Scientist: The target is the ArnR1-like winged helix-turn-helix domain-containing protein from Coprobacillus cateniformis: MKRRIEYSPNIILFQMIALLPENNFNLTLVAKLLQKERTNLYRLLTFLSTKDYDFYHIVDGKKLLTEEGIKLYTYAKVISHAYVQIQCIEKKSVPVTGTNR

The starting nanobody, numbered sequentially along its chain, is: QVQLQESGGGLVQAGGSLRLSCAASGGIFSIDIMGWFRQAPGKEREFVAASSRRPSYTYYADSVRGRFTISRDNAKNTVYLEMNSLKPEDTAVYYCAAEGIRRYPGGTYEVEAFWGQGTQVTVSS

In silico complex, binder last:
Amino acid sequence: MKRRIEYSPNIILFQMIALLPENNFNLTLVAKLLQKERTNLYRLLTFLSTKDYDFYHIVDGKKLLTEEGIKLYTYAKVISHAYVQIQCIEKKSVPVTGTNR
Amino acid sequence: QVQLQESGGGLVQAGGSLRLSCAASGGIFSIDIMGWFRQAPGKEREFVAASSRRPSYTYYADSVRGRFTISRDNAKNTVYLEMNSLKPEDTAVYYCAAEGIRRYPGGTYEVEAFWGQGTQVTVSS
């Protein structure tokens, strides 16, 4: 039996959390927006499901954030935004054609 | 539901200035993030600037940093974009966007994005 390597949160996890609710939890669309494989994002969702809390519940066919979910989403937006700002400080000659936000 | 009303677009000479406004009204959503996107003919829509309320922060696309300033009047749910040192490449339809959050009984939340109809900005040489 192979030892399972614990998966640490990374910036992509927070970027996914920040994008899912406003994109109707469409994992394929969010993967495209982040320029990642859908399977990478599915693995991050699986990691998220190991927490002692739920990100969202399904209520009458809608995916709605829990109390913990809205907090996580709010901080994930702040983290994602800060990460982009740090990258902007470090850029010296990067073309303005990038659109991932 | 939530309605976004943009104003302030128009024609301006290169080097000039314009101020865009966007007011959010209606609906049961609490508006947190408001911002601007733009779309030039034949190009994809691109992010310009955003202002968050809780926590308070602003963010700019690299192409407009230092020339554009986003500000917000929270009492009026209105966001402004002060555009200075305008260039012909700033010519586009500018769209207001907002993030709304609705709390449901029982402690769950819905998040939805809202978009304005757009206002034309044209910068001549």

Colleague: Every structure and effect on binding here comes from computation, not experiment.

Scientist: Binder Y57 rests on target H81, Y104 on target K62 and L64, Y109 on target L65, T66, E67 and I70, and V111 on target P21, E22 and Y73. How do Y57->T, Y104->V, Y109->F and V111->L together affect binding?

Colleague: Very negatively, by prediction. No reliable pose emerges, and no single mutation can be blamed. The starting design remains the parent sequence.

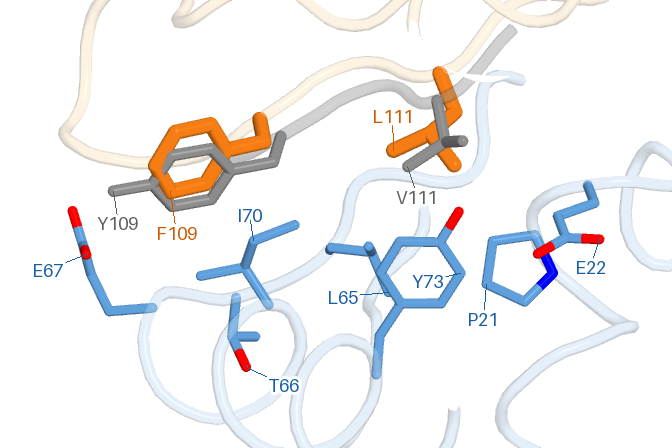
Y109->F and V111->L near target P21, E22, E67 and I70, with old side chains gray, new ones orange and target residues blue. The close-ups each come from a single predicted structure, whose polar contacts are dashed; the discussion ignores those that don't recur across predictions.

Scientist: Binder D32 and E99 form salt bridges with target K77, E99 also hydrogen-bonds to target Y73, and S52 has no steady contact. Is the variant with D32->Y, S52->P and E99->V a better binder?

Colleague: No, it's predicted to be far poorer, with no dependable pose. Losing both salt bridges may contribute.

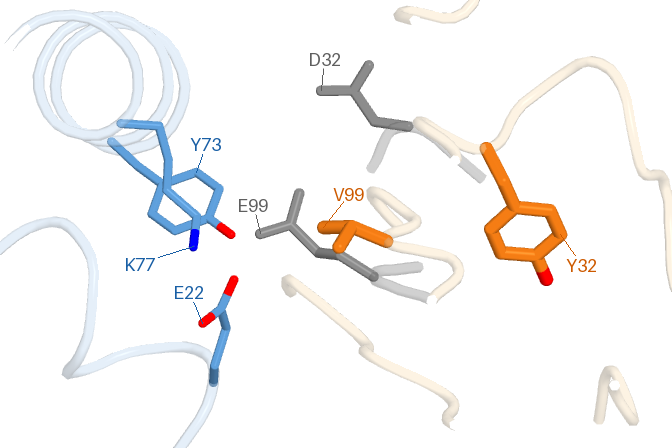
E99->V and D32->Y beside target E22, Y73 and K77.

Scientist: Binder Y57 and Y59 share target H81, with Y59 also reaching target V84 and Q85, while Y109 pairs backbones with target L65. Evaluate Y57->D, Y59->L and Y109->H: better, worse or equivalent?

Colleague: Far worse in the model, which cannot place the binder confidently. Removing three tyrosines probably costs too much packing.

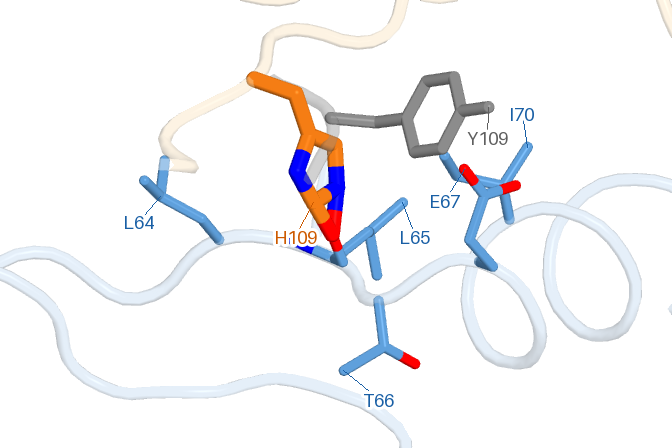
Y109->H near target L65, E67 and I70.

Scientist: Binder Y109 also hydrogen-bonds to target E67. Does Y109->L alone enhance binding?

Colleague: No, predicted binding falls sharply and the pose becomes uncertain. Leucine is hydrophobic but lacks the flat ring and hydroxyl, so hydrophobicity alone seems insufficient here.

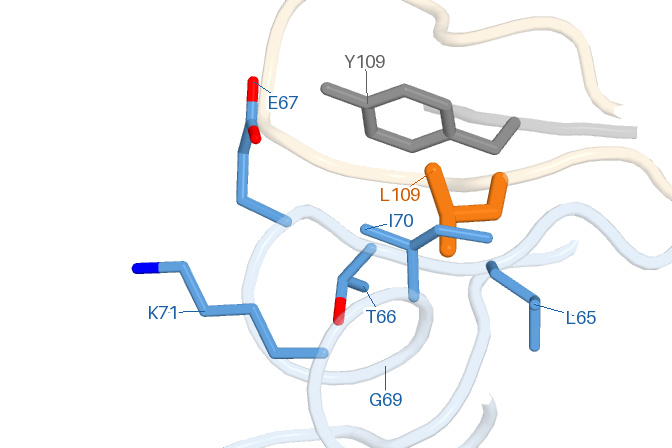
Y109->L, laid onto the earlier pose, near target L65, E67 and I70.

Scientist: Binder E99, in CDR3, contacts target Y73 and K77 but lies near the like charge of target E22. Does E99->I damage the interface?

Colleague: No, it's expected to benefit binding, and this becomes the parent sequence. I99 gives up the old contacts and packs against target E22. Replacing repulsion with a nonpolar contact apparently outweighs a salt bridge and a hydrogen bond.

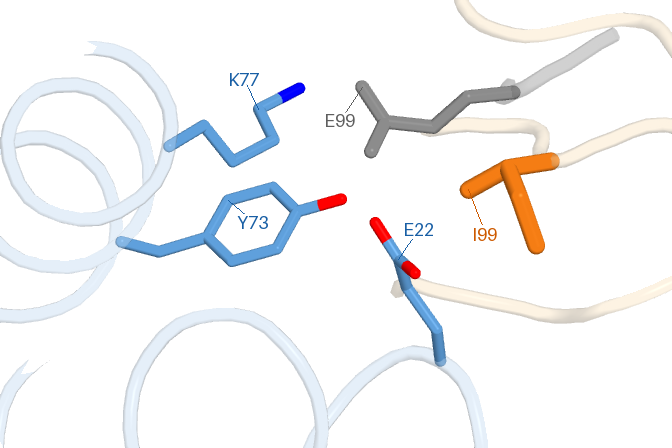
E99->I among target E22, Y73 and K77.

Scientist: Binder R54 grazes target K77, T58 grazes target H81, I99 meets target E22, and Y109 lies along target L65 to E67. What is the impact of R54->Y, T58->H, I99->H and Y109->K?

Colleague: Strongly negative, the prediction says. Without a trustworthy pose, contacts can't tell us which mutation is responsible.

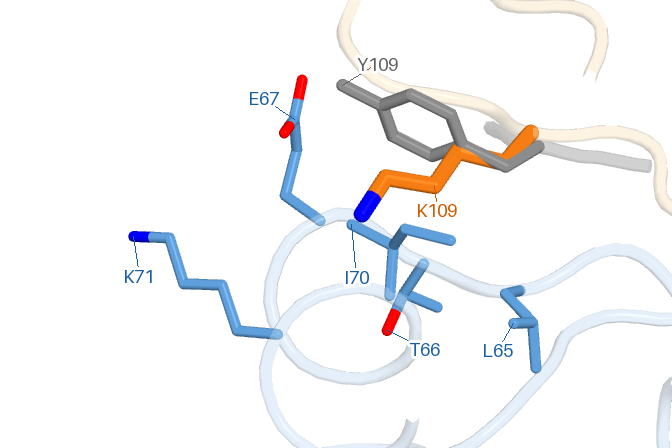
Y109->K, laid onto the earlier pose, beside target E67, I70 and K71.

Scientist: Binder R54, in CDR2, only brushes target K77. Is the R54->I variant better than the parent sequence?

Colleague: Yes, it's the better binder in the model, and it carries forward. I54 lightly touches target T74, K77 and V78. Those contacts explain little, though removing a positive charge near a lysine may help.

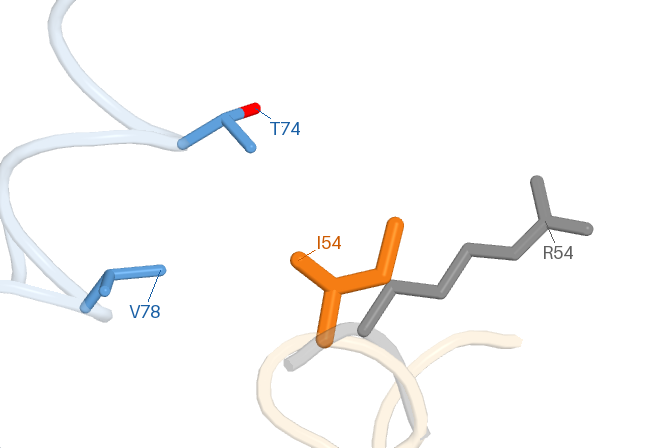
R54->I near target T74 and V78.

Scientist: Binder A113, in CDR3, just reaches target E22. Is A113->N better, worse or equivalent?

Colleague: About equivalent, as computed, so the parent sequence stays. N113 hydrogen-bonds to the backbone of target E22, and binder P55 gains packing on target K77. The new bond may only repay the cost of displacing water.

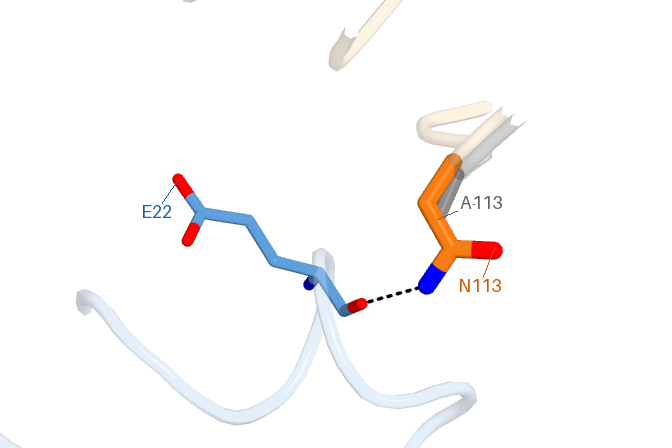
A113->N beside target E22.

Scientist: Binder I99 sits against target E22. Does I99->M enhance binding?

Colleague: No, it greatly reduces predicted binding. M99 still packs there, so the contacts don't explain the drop. Perhaps flexible methionine supports the loop less well than branched isoleucine.

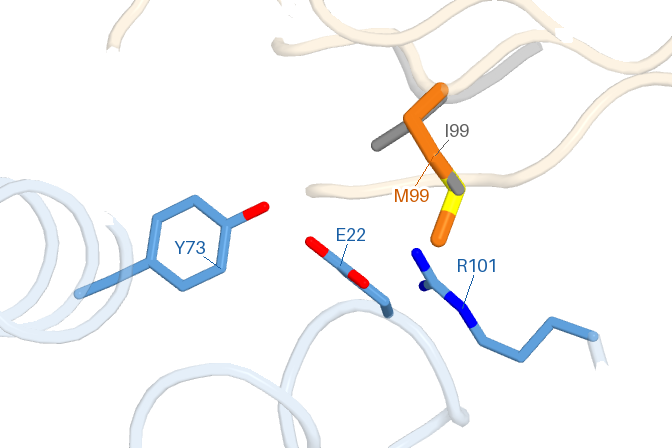
I99->M near target E22, Y73 and R101.

Scientist: Binder Y109 hydrogen-bonds to target L65 and E67 and leans on target I70. Does Y109->K by itself damage the interface?

Colleague: Yes, modelled binding suffers badly, with no convincing pose. A positive charge near target E67 apparently cannot substitute for the ring's packing.

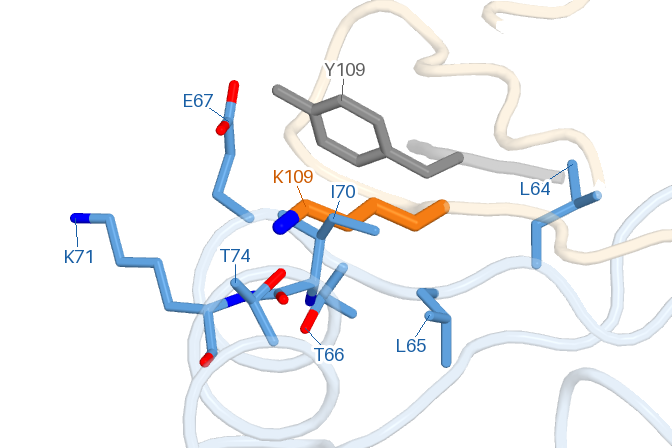
Y109->K, laid onto the earlier pose, near target L65, E67 and I70.

Scientist: How would you describe the impact of I99->A, which shortens the binder side chain lying against target E22?

Colleague: Very negative, by prediction, and the binder's placement is unclear. Alanine probably leaves space unfilled. Taken with methionine, it suggests that both size and shape matter.

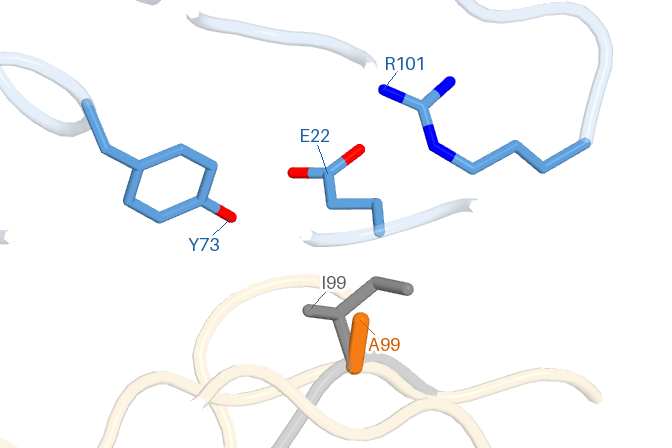
I99->A, laid onto the earlier pose, near target E22 and Y73.

Scientist: Binder T108 packs against target L64, I33 skims target E22, and S56 and G106 lack steady contacts. Do I33->T, S56->A, G106->S and T108->Y make a better binder?

Colleague: Yes, it's predicted to be better, and all four enter the parent sequence. Y108 hydrogen-bonds to target H57 and covers target H57, V59, L64 and T66, while the other three make no lasting contact. The pose shifts, costing binder I101 its contact with target I70, and binder R103 and G107 their bonds to target E67. A broad ring across the target's strands plausibly drives the gain, though it isn't tested alone.

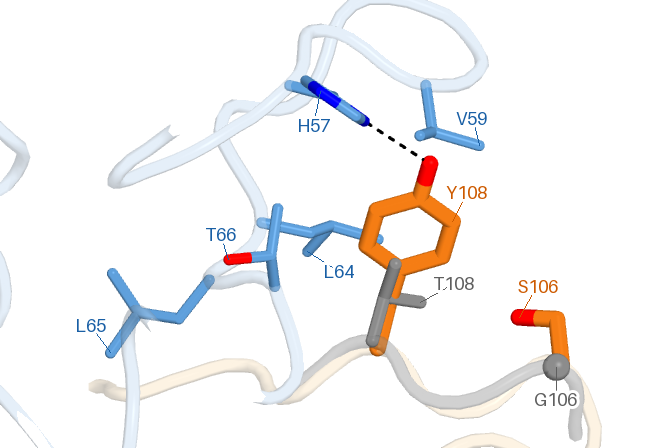
T108->Y and G106->S near target H57, V59, L64 and T66.

Scientist: Binder Y108 now covers that patch, I101 brushes target I70 and Y73, and A56 and P105 have no steady partner. Evaluate A56->G, I101->V, P105->G and Y108->T.

Colleague: A worse binder, as modelled. T108 reaches only target L64. In a shifted pose, binder G107 regains its backbone bond and Y104 bonds to target D60, but binder R102 nears the like charge of target K62. This fits a useful role for Y108, though two added glycines could also loosen the loops.

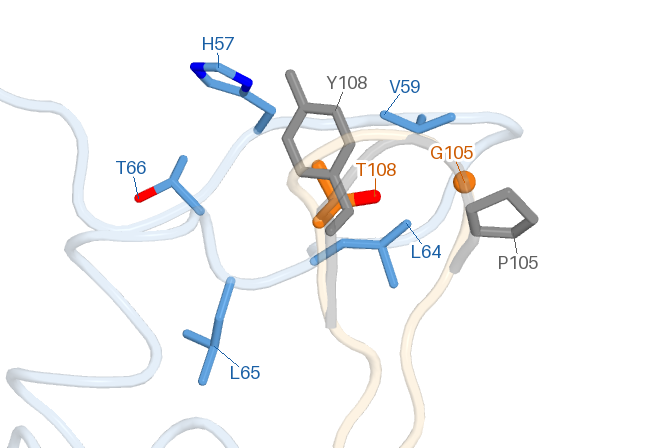
Y108->T and P105->G near target H57, V59 and L64.

Scientist: Binder D32 forms a salt bridge with target K77 but lies near acidic target E22, which A113 grazes. Binder R53 has no steady contact. Do D32->H, R53->L and A113->N enhance binding?

Colleague: Yes, predicted binding improves, making this the parent sequence. H32 hydrogen-bonds to target Y73 and packs against target K77, and N113 bonds to the backbone of target E22. Binder I54 and I101 settle onto target K77 and I70, respectively. Since A113->N alone is neutral in an earlier parent sequence, relieving repulsion at binder position 32 is a plausible but unproven explanation.

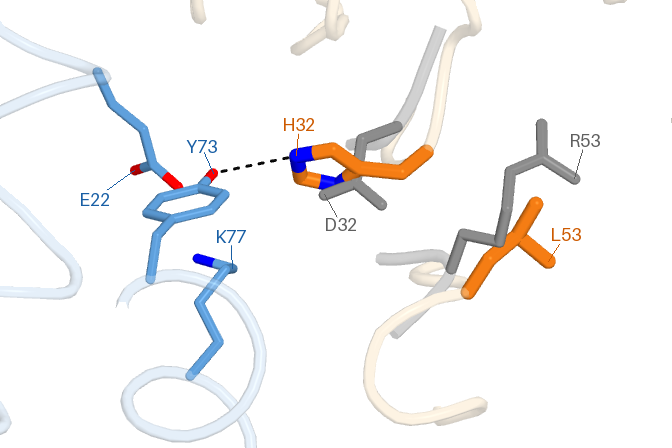
D32->H and R53->L with target E22, Y73 and K77.

Scientist: Binder I54 lies on target K77, Y104 on target L64, Y108 across the strands, and Y109 on target E67 and I70. Do I54->V, Y104->L, Y108->S and Y109->H damage the interface?

Colleague: Yes, binding is expected to suffer. S108 keeps the bond to target H57 but covers less, L104 hardly reaches target L64, and H109 leaves target E67. The pose shifts, and binder H32 loses its contacts. New interactions, including a V54 backbone bond to target K77 and a binder E112 salt bridge to target K62, seemingly don't repay the lost packing.

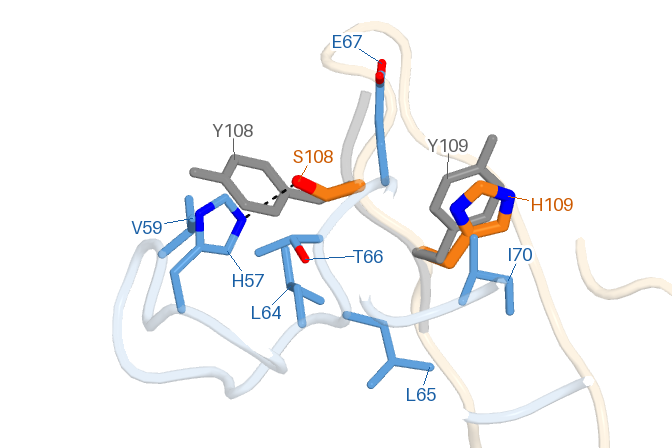
Y108->S and Y109->H near target H57, L64, E67 and I70.

Scientist: With binder I54 resting against target K77, what is the impact of I54->P?

Colleague: Strongly negative, as computed. P54 holds no steady contact, the pose moves, and binder H32 loses its bond to target Y73. Proline's constrained backbone may distort CDR2, especially beside binder P55.

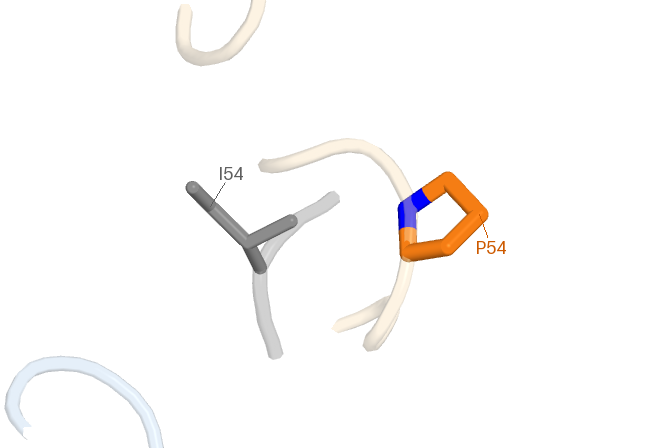
I54->P, with the old binder laid onto the new pose.

Scientist: Binder Y57 contacts target H81 and Q85, Y109 target L65, E67 and I70, and V111 target P21, E22 and Y73, while E110 pairs with the charge of target K62. Do Y57->N, Y109->M, E110->Y and V111->M improve on the parent sequence?

Colleague: No, the variant is predicted to be much poorer, and its pose is unresolved. Disturbing several anchors together is the likely cause.

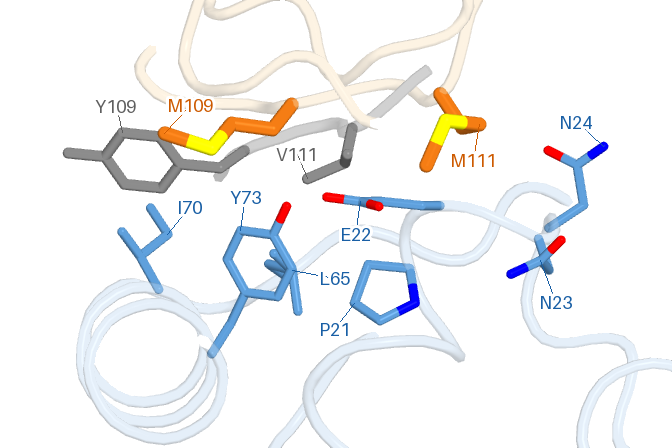
V111->M and Y109->M near target P21, E22, L65, I70 and Y73.

Scientist: Binder Y109 pairs backbones with target L65 and packs against target E67 and I70. Evaluate Y109->R: better, worse or equivalent?

Colleague: Worse, by prediction. R109 keeps the backbone bond and touches target I70, but loses target E67 despite their opposite charges. Binder H32, I54 and P55 also lose packing on target K77 or V78, suggesting that the tyrosine helps seat the whole binder.

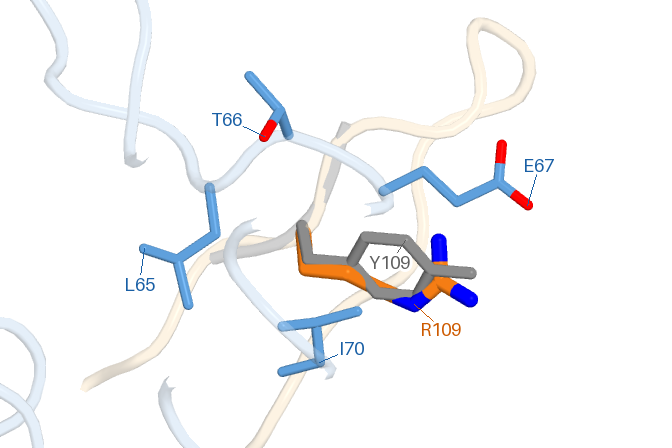
Y109->R near target L65, T66, E67 and I70.

Scientist: Which design comes out best overall?

Colleague: The one carrying D32->H, I33->T, R53->L, R54->I, S56->A, E99->I, G106->S, T108->Y and A113->N. It has a confidently modelled interface and is predicted to bind far better than the start: QVQLQESGGGLVQAGGSLRLSCAASGGIFSIHTMGWFRQAPGKEREFVAASSLIPAYTYYADSVRGRFTISRDNAKNTVYLEMNSLKPEDTAVYYCAAIGIRRYPSGYYEVENFWGQGTQVTVSS

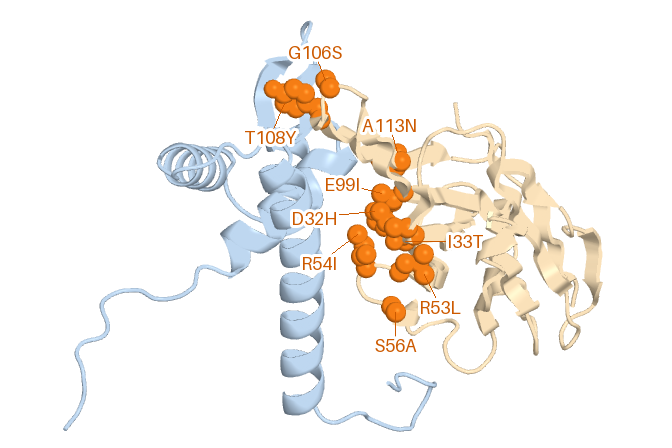
The final complex, with the target pale blue, the binder pale orange and side chains that differ from the start as orange spheres.

Scientist: What does this target want from a binder?

Colleague: The predictions favor an aromatic CDR3 along the target's strands and the adjoining helix. Binder Y108 spreads over target H57, V59, L64 and T66, while Y109 pairs backbones with target L65 and packs against target E67 and I70. Around them, binder Y104 covers target L64, acidic E110 meets target K62, and compact V111 fits against target P21, E22 and Y73. In CDR2, Y57 and Y59 hold target H81. Those last five change only in combinations, so their individual needs are less certain.

Near target E22 and K77, the predictions favor isoleucine at binder positions 99 and 54 and, more tentatively, histidine at 32. They argue against acidic side chains near target E22, even when these reach target K77, and against alanine or methionine at binder position 99 and proline at 54. They also favor leaving binder Y109 in place, since every variant that replaces it fares worse.